The target was an antibiotic biosynthesis monooxygenase from Gemmatimonadota.

Target sequence: MPRVLTAVRVTVGPAQETEWLATVHALAARLVSRGMHLWVFRARDEAGAFLEFTEGKDDAQHRRHGPADAEEAGLERRLLELAHYPTTSVPVWEEVPTPSPEARS

Starting antibody Fv, numbered sequentially along each chain: VH: EVQLVESGGALVQPGRSLRLSCAASGFTFSRYNMHWVRQAPGKGLEWVSGINASGSDTGYADSVKGRFTISRDNAKNSLYLQVNSLRAEDTALYYCVKEEFANRGDYWNNRGFDYWGQGTLVTVSS VL: DIVMTQFPLSLPVTPGEPASISCRSSQSLLSSNGNNYLDWYLQKPGQSPQLLIYLNTIRASGVPDRFSGSGSGTDFTLKISRVEAEDVGVYYCMQSFDGPTFGQGTRLEIK

All structures and binding outcomes described here were computational estimates, and none was measured.

## Design 1

The starting antibody, which served as the template, received heavy-chain R31T and light-chain F97I. The arginine, in CDR-H1, had packed against target L80 and Y85 and hydrogen-bonded to the backbone of Y85 and P86; the phenylalanine, in CDR-L3, had contacted target R64. The prediction flagged the pair as probably looser than the template. No reliable complex emerged. Threonine may have been too short to reach the target backbone, although either swap could have been responsible.

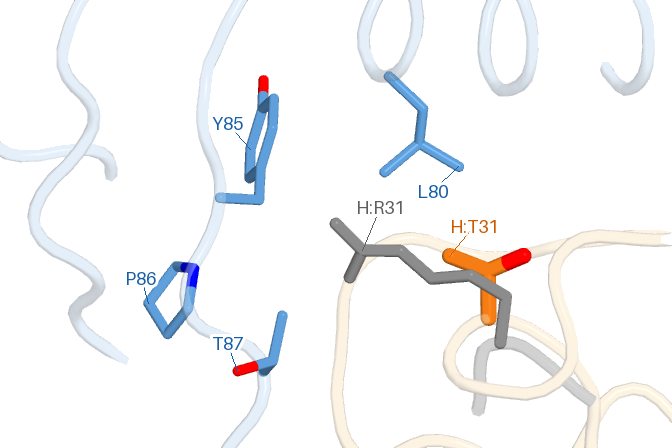
Heavy-chain R31T near target L80, Y85 and P86, with the old side chain in gray, the new in orange and target residues in blue. The close-ups each come from a single predicted structure, whose polar contacts are dashed; the text goes by what most predictions agree on, which may be fewer bonds.

## Design 2

Heavy-chain D106I and Y107Q altered neighbors in CDR-H3 that had rested on target V90 and on target H65 and G66, respectively. The variant was expected to bind less tightly than the template. The pose shifted: the isoleucine met target V8, T54 and H65, while the glutamine only grazed target R63 and S89. Heavy-chain W108 lost its backbone hydrogen bond to target R63, and heavy-chain G105 gained one to target V90, apparently an insufficient exchange.

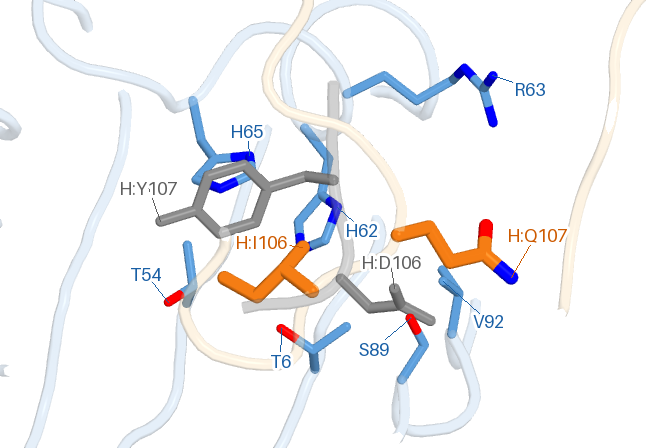
Heavy-chain D106I and Y107Q with target T54, R63, H65 and S89.

## Design 3

Heavy-chain R31N replaced the arginine bonded to target Y85 and P86, and heavy-chain N110D replaced a CDR-H3 asparagine lying against target R64. Together they seemed unfavorable to predicted binding. The variant could not be placed with confidence. An acid near target R64 was chemically reasonable, so the shortened arginine was the likelier, though unproven, cause.

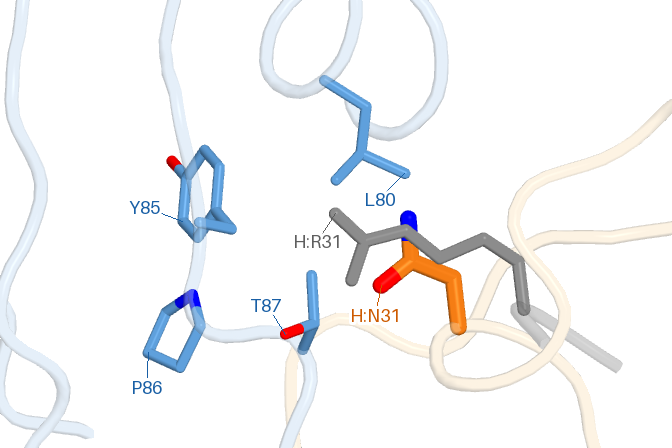
Heavy-chain R31N beside target L80, Y85 and P86.

## Design 4

Heavy-chain D57N neutralized a CDR-H2 salt bridge to target R63, while heavy-chain F101L replaced a CDR-H3 ring packed on target P67 and A73. This design was flagged in the calculation as probably looser than the template. Its binding mode was unresolved. Losing the charge, the broad aromatic surface or both could have explained the result.

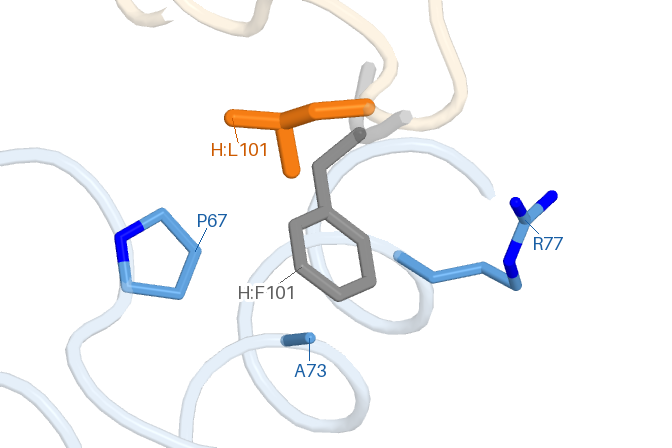
Heavy-chain F101L near target P67, A73 and R77.

## Design 5

Heavy-chain R104I was paired with light-chain N33D. The CDR-H3 arginine had formed salt bridges with target E52 and E76 while packing against L79, L80 and Y85; the CDR-L1 asparagine had touched target R34. The variant was predicted to bind far less tightly than the template. No credible pose was found. Isoleucine offered nonpolar surface but no charge, which probably left the two target glutamates without a partner.

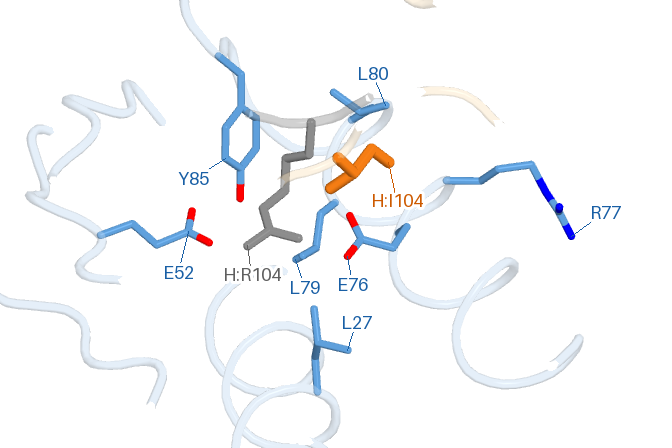
Heavy-chain R104I, overlaid on the earlier pose, among target E52, E76, L79, L80 and Y85.

## Design 6

Heavy-chain N110I replaced the asparagine against target R64, and light-chain Y37L changed a CDR-L1 residue with no stable contact. The swaps appeared inconsequential for predicted binding, and the template was retained. Neither new side chain engaged the target consistently, and heavy-chain D106 lost its packing on target V90. Both positions seemed to contribute little at this stage.

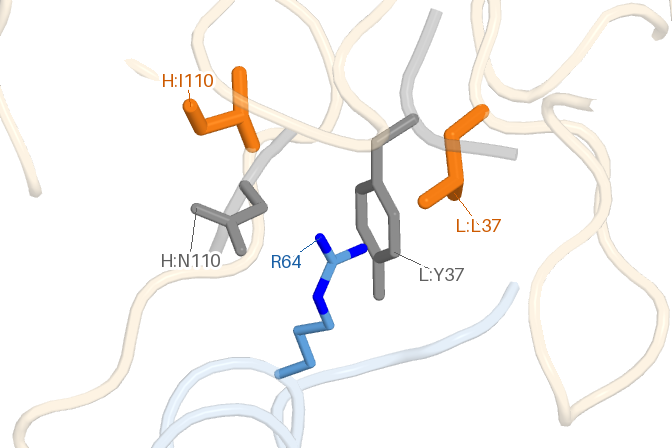
Light-chain Y37L and heavy-chain N110I around target R64.

## Design 7

Heavy-chain S54E changed a CDR-H2 serine resting on target S89, and light-chain L55Q changed a CDR-L2 leucine that brushed target A68. Modelling flagged the pair as probably much looser than the template. The complex had no dependable geometry. Glutamate may have been too large or too charged for that stretch of target loop, but such modest contacts did not readily explain so large an effect.

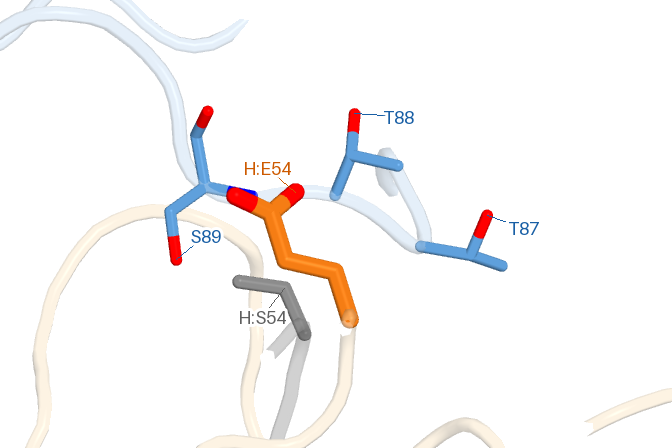
Heavy-chain S54E beside target T87, T88 and S89.

## Design 8

Heavy-chain G105S added a side chain at a CDR-H3 position lacking stable contacts, and heavy-chain N110Y replaced the asparagine against target R64. The variant was expected to bind more tightly and became the template. The serine lightly touched target V8 and H65, whereas the tyrosine found no lasting partner. Serine may have filled a small space or stiffened the loop; the contacts alone explained little.

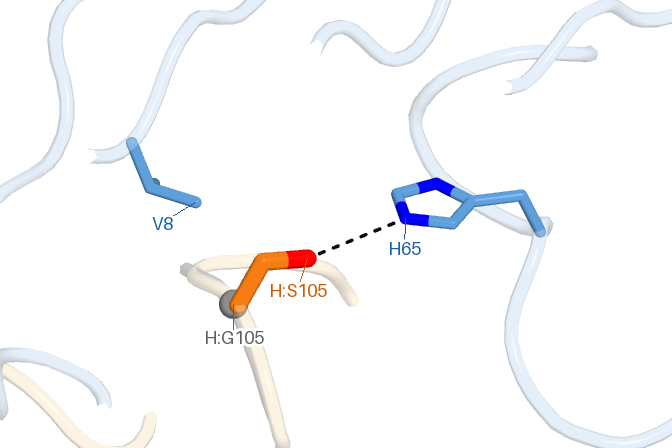
Heavy-chain G105S near target V8 and H65.

## Design 9

Heavy-chain S105N enlarged the serine that grazed target V8 and H65, and light-chain Y37E replaced a tyrosine now just touching target R64. The combination appeared favorable to predicted binding, and both swaps entered the template. The asparagine hydrogen-bonded to target T54, and the glutamate formed a salt bridge with target R64. Light-chain N33 also gained hydrogen bonds to target Q61 and the R64 backbone. Either swap could have driven the gain through these polar contacts.

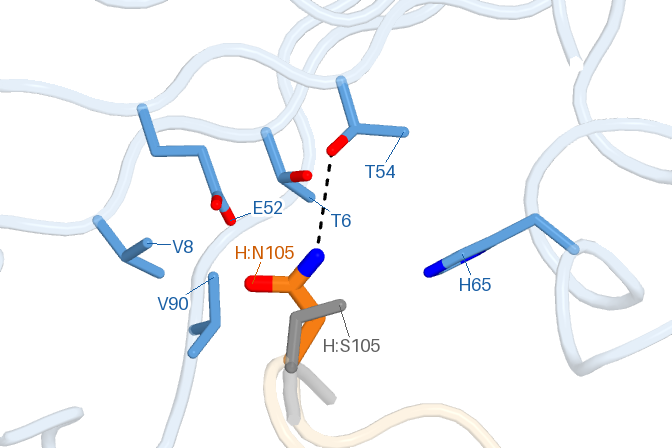
Heavy-chain S105N among target V8, E52, T54 and H65.

## Design 10

Heavy-chain F101H replaced the ring then packed on target P67 and E76, and heavy-chain R104Y replaced the arginine bridging target E52 and E76. The prediction marked this design as probably far looser than the template. It yielded no trustworthy pose. Tyrosine, like isoleucine earlier, could not offset the acidic pair, and the more polar histidine may have compounded the loss.

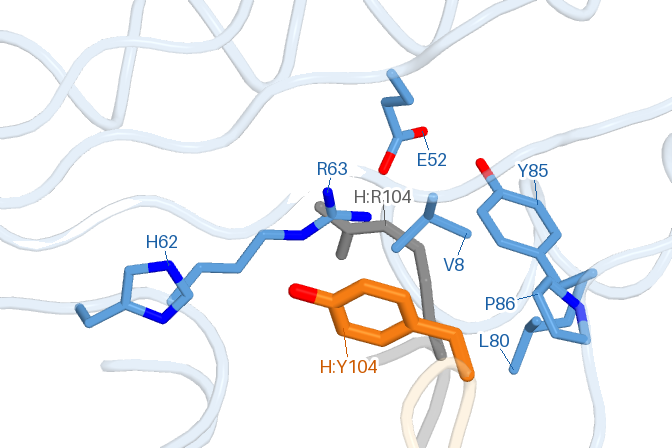
Heavy-chain R104Y with target E52, L80 and Y85.

## Design 11

Heavy-chain Y110N and light-chain E37Y restored two starting residues, replacing a tyrosine without steady contacts and the glutamate paired with target R64. The variant was predicted to bind more tightly and became the template. The asparagine hydrogen-bonded to the target R64 backbone, and the tyrosine packed on target H65. Heavy-chain E100 gained a salt bridge and F101 gained packing, both with target R77, while heavy-chain N105 settled against target V8. These gains apparently outweighed the losses, which included the bonds from heavy-chain D57 to target R63 and from heavy-chain N105 to target T54.

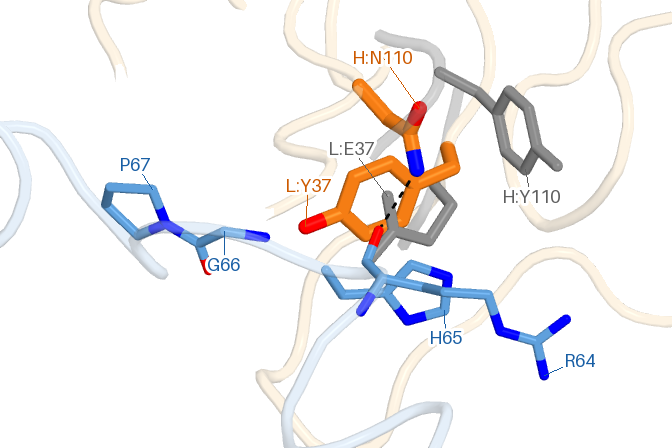
Light-chain E37Y and heavy-chain Y110N beside target R64, H65, G66 and P67.

## Design 12

Heavy-chain D106Y and R111I both lay in CDR-H3. The aspartate had packed on target V90 and bonded through its backbone to target R63; the arginine had bonded to the target P67 backbone, close to the like-charged target R77. The pair seemed strongly unfavorable to predicted binding. In a shifted pose, the tyrosine contacted target T6, V90 and V92, and the isoleucine scarcely reached target P67. Heavy-chain E100 and F101 lost target R77. Relieving the possible repulsion and regaining some earlier contacts apparently did not compensate.

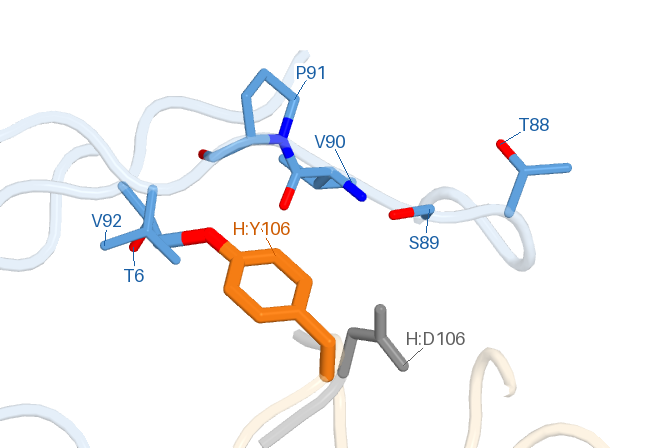
Heavy-chain D106Y near target T6, V90 and V92.

## Design 13

Heavy-chain S30W enlarged a CDR-H1 serine that brushed target T87, while heavy-chain R31G removed the side chain contacting target L80, Y85 and P86. The calculation flagged the pair as probably much looser than the template. No convincing complex formed. Glycine could not supply the arginine's hydrogen bonds, and tryptophan may also have crowded the target loop.

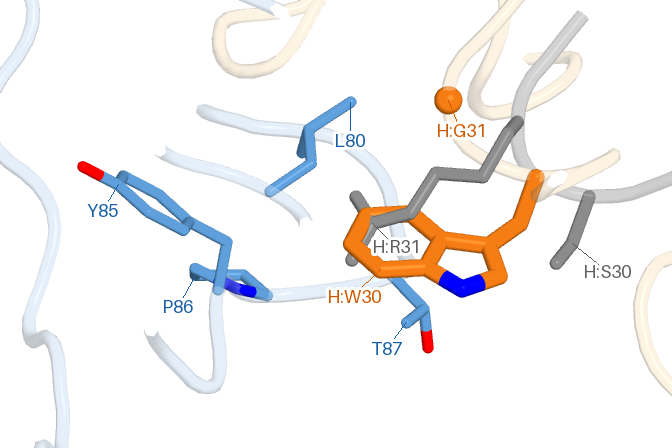
Heavy-chain S30W and R31G beside target L80, Y85, P86 and T87.

## Design 14

Heavy-chain S30L changed the same serine near target T87, and light-chain D98A removed a CDR-L3 salt bridge to target R64. The variant was expected to bind less tightly than the template. The leucine packed on target T87, but the alanine hardly touched target R64. Heavy-chain N105 also lost target V8, and light-chain N33 lost its bond to the target G66 backbone. The added packing probably mattered less than the missing charge pair.

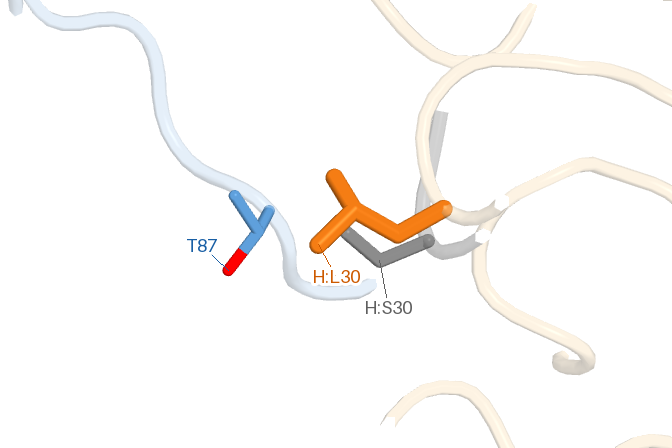
Heavy-chain S30L next to target T87.

## Design 15

Heavy-chain S56N and N103W enlarged a CDR-H2 serine packed on target S89 and a CDR-H3 asparagine that skimmed target L80. Placed in the template, they appeared highly unfavorable to predicted binding. The antibody's position became uncertain. Crowding by tryptophan was plausible, but no contacts were available to confirm it.

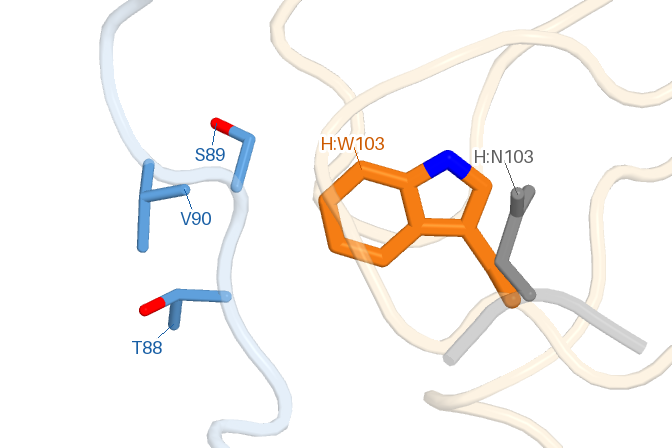
Heavy-chain N103W near target T88, S89 and V90.

## Design 16

Heavy-chain F101A removed the ring covering target P67, A73, E76 and R77, and light-chain N35D altered a CDR-L1 asparagine that packed on target A68 and bonded to its backbone. Modelling flagged this design as probably far looser than the template. The alanine made no stable contact, and the aspartate only grazed target A68, while other CDR-H3 contacts rearranged. The likely costs were an uncovered patch and the loss of an amide hydrogen-bond donor.

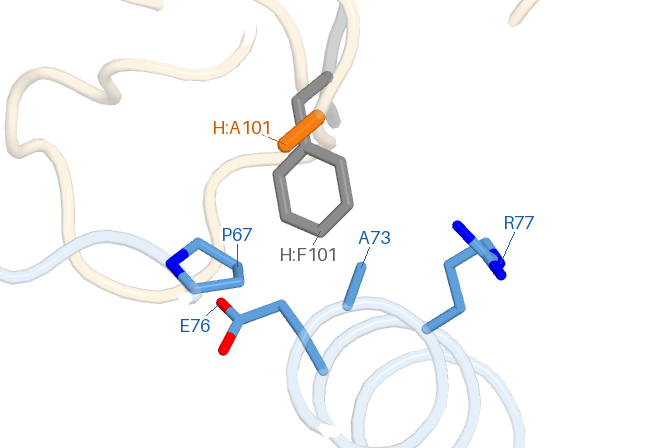
Heavy-chain F101A facing target P67, A73, E76 and R77.

## Design 17

Heavy-chain R31A truncated the arginine at target L80, Y85 and P86. Light-chain N33L replaced an asparagine that packed on target R34 and A68 and bonded to the target G66 backbone. The variant was predicted to bind far less tightly than the template. It could not be positioned reliably, perhaps because neither new side chain could form hydrogen bonds.

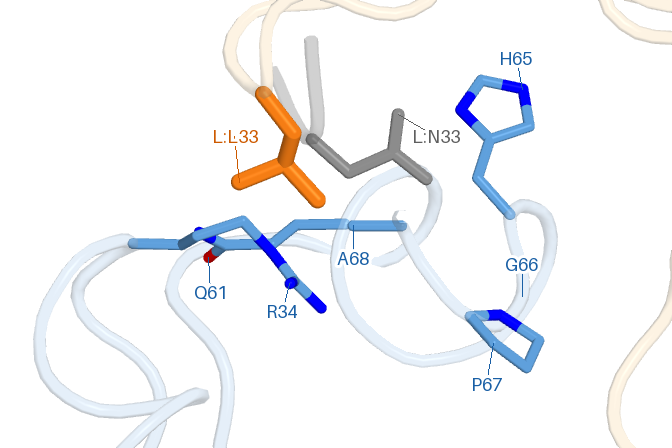
Light-chain N33L, overlaid on the earlier pose, near target R34, G66 and A68.

## The resulting antibody

The best overall was design 11: VH: EVQLVESGGALVQPGRSLRLSCAASGFTFSRYNMHWVRQAPGKGLEWVSGINASGSDTGYADSVKGRFTISRDNAKNSLYLQVNSLRAEDTALYYCVKEEFANRNDYWNNRGFDYWGQGTLVTVSS VL: DIVMTQFPLSLPVTPGEPASISCRSSQSLLSSNGNNYLDWYLQKPGQSPQLLIYLNTIRASGVPDRFSGSGSGTDFTLKISRVEAEDVGVYYCMQSFDGPTFGQGTRLEIK

Its interface was modelled with confidence, and its predicted binding was far stronger than that of the starting antibody. Because the other accepted swaps had been reverted, heavy-chain G105N was the only net change and could be credited with that difference. The asparagine packed on target V8 and hydrogen-bonded to target E52.

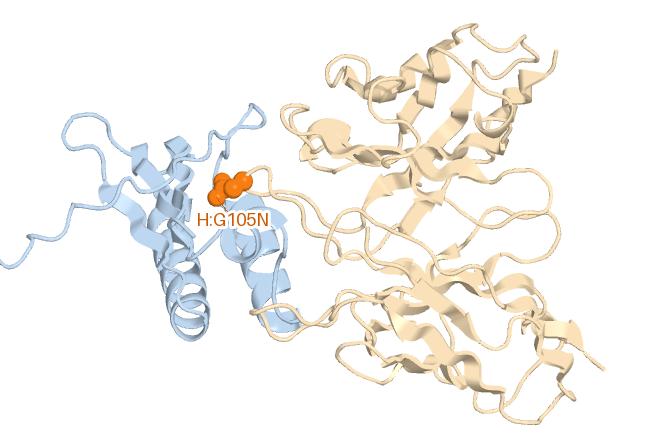
The final complex, with the target in pale blue, the antibody in pale orange and the side chain differing from the start as orange spheres.

The predictions favored an interface centered on CDR-H3, with a compact polar side chain, best of those tried an asparagine, at heavy-chain 105. They also favored keeping heavy-chain R104 between target E52 and E76, heavy-chain F101 as a nonpolar ring over target P67 and A73, and heavy-chain R31 as a long donor to the target Y85 and P86 backbone. Heavy-chain E100 and light-chain D98 supplied acids for target R77 and R64. Light-chain N33 and N35 and heavy-chain R111 bonded to the backbone of the target loop from G66 to A68, while heavy-chain 106 to 108 lay along target R63.

The predictions disfavored removing these charges or hydrogen-bond donors, placing hydrophobic residues at heavy-chain 106, and enlarging heavy-chain 30, 54, 56 or 103. Heavy-chain 110 and light-chain 37 were more tolerant, although asparagine and tyrosine were preferred alongside heavy-chain N105. Because swaps were always tested in pairs, these individual preferences, apart from that for G105N, remained inferences.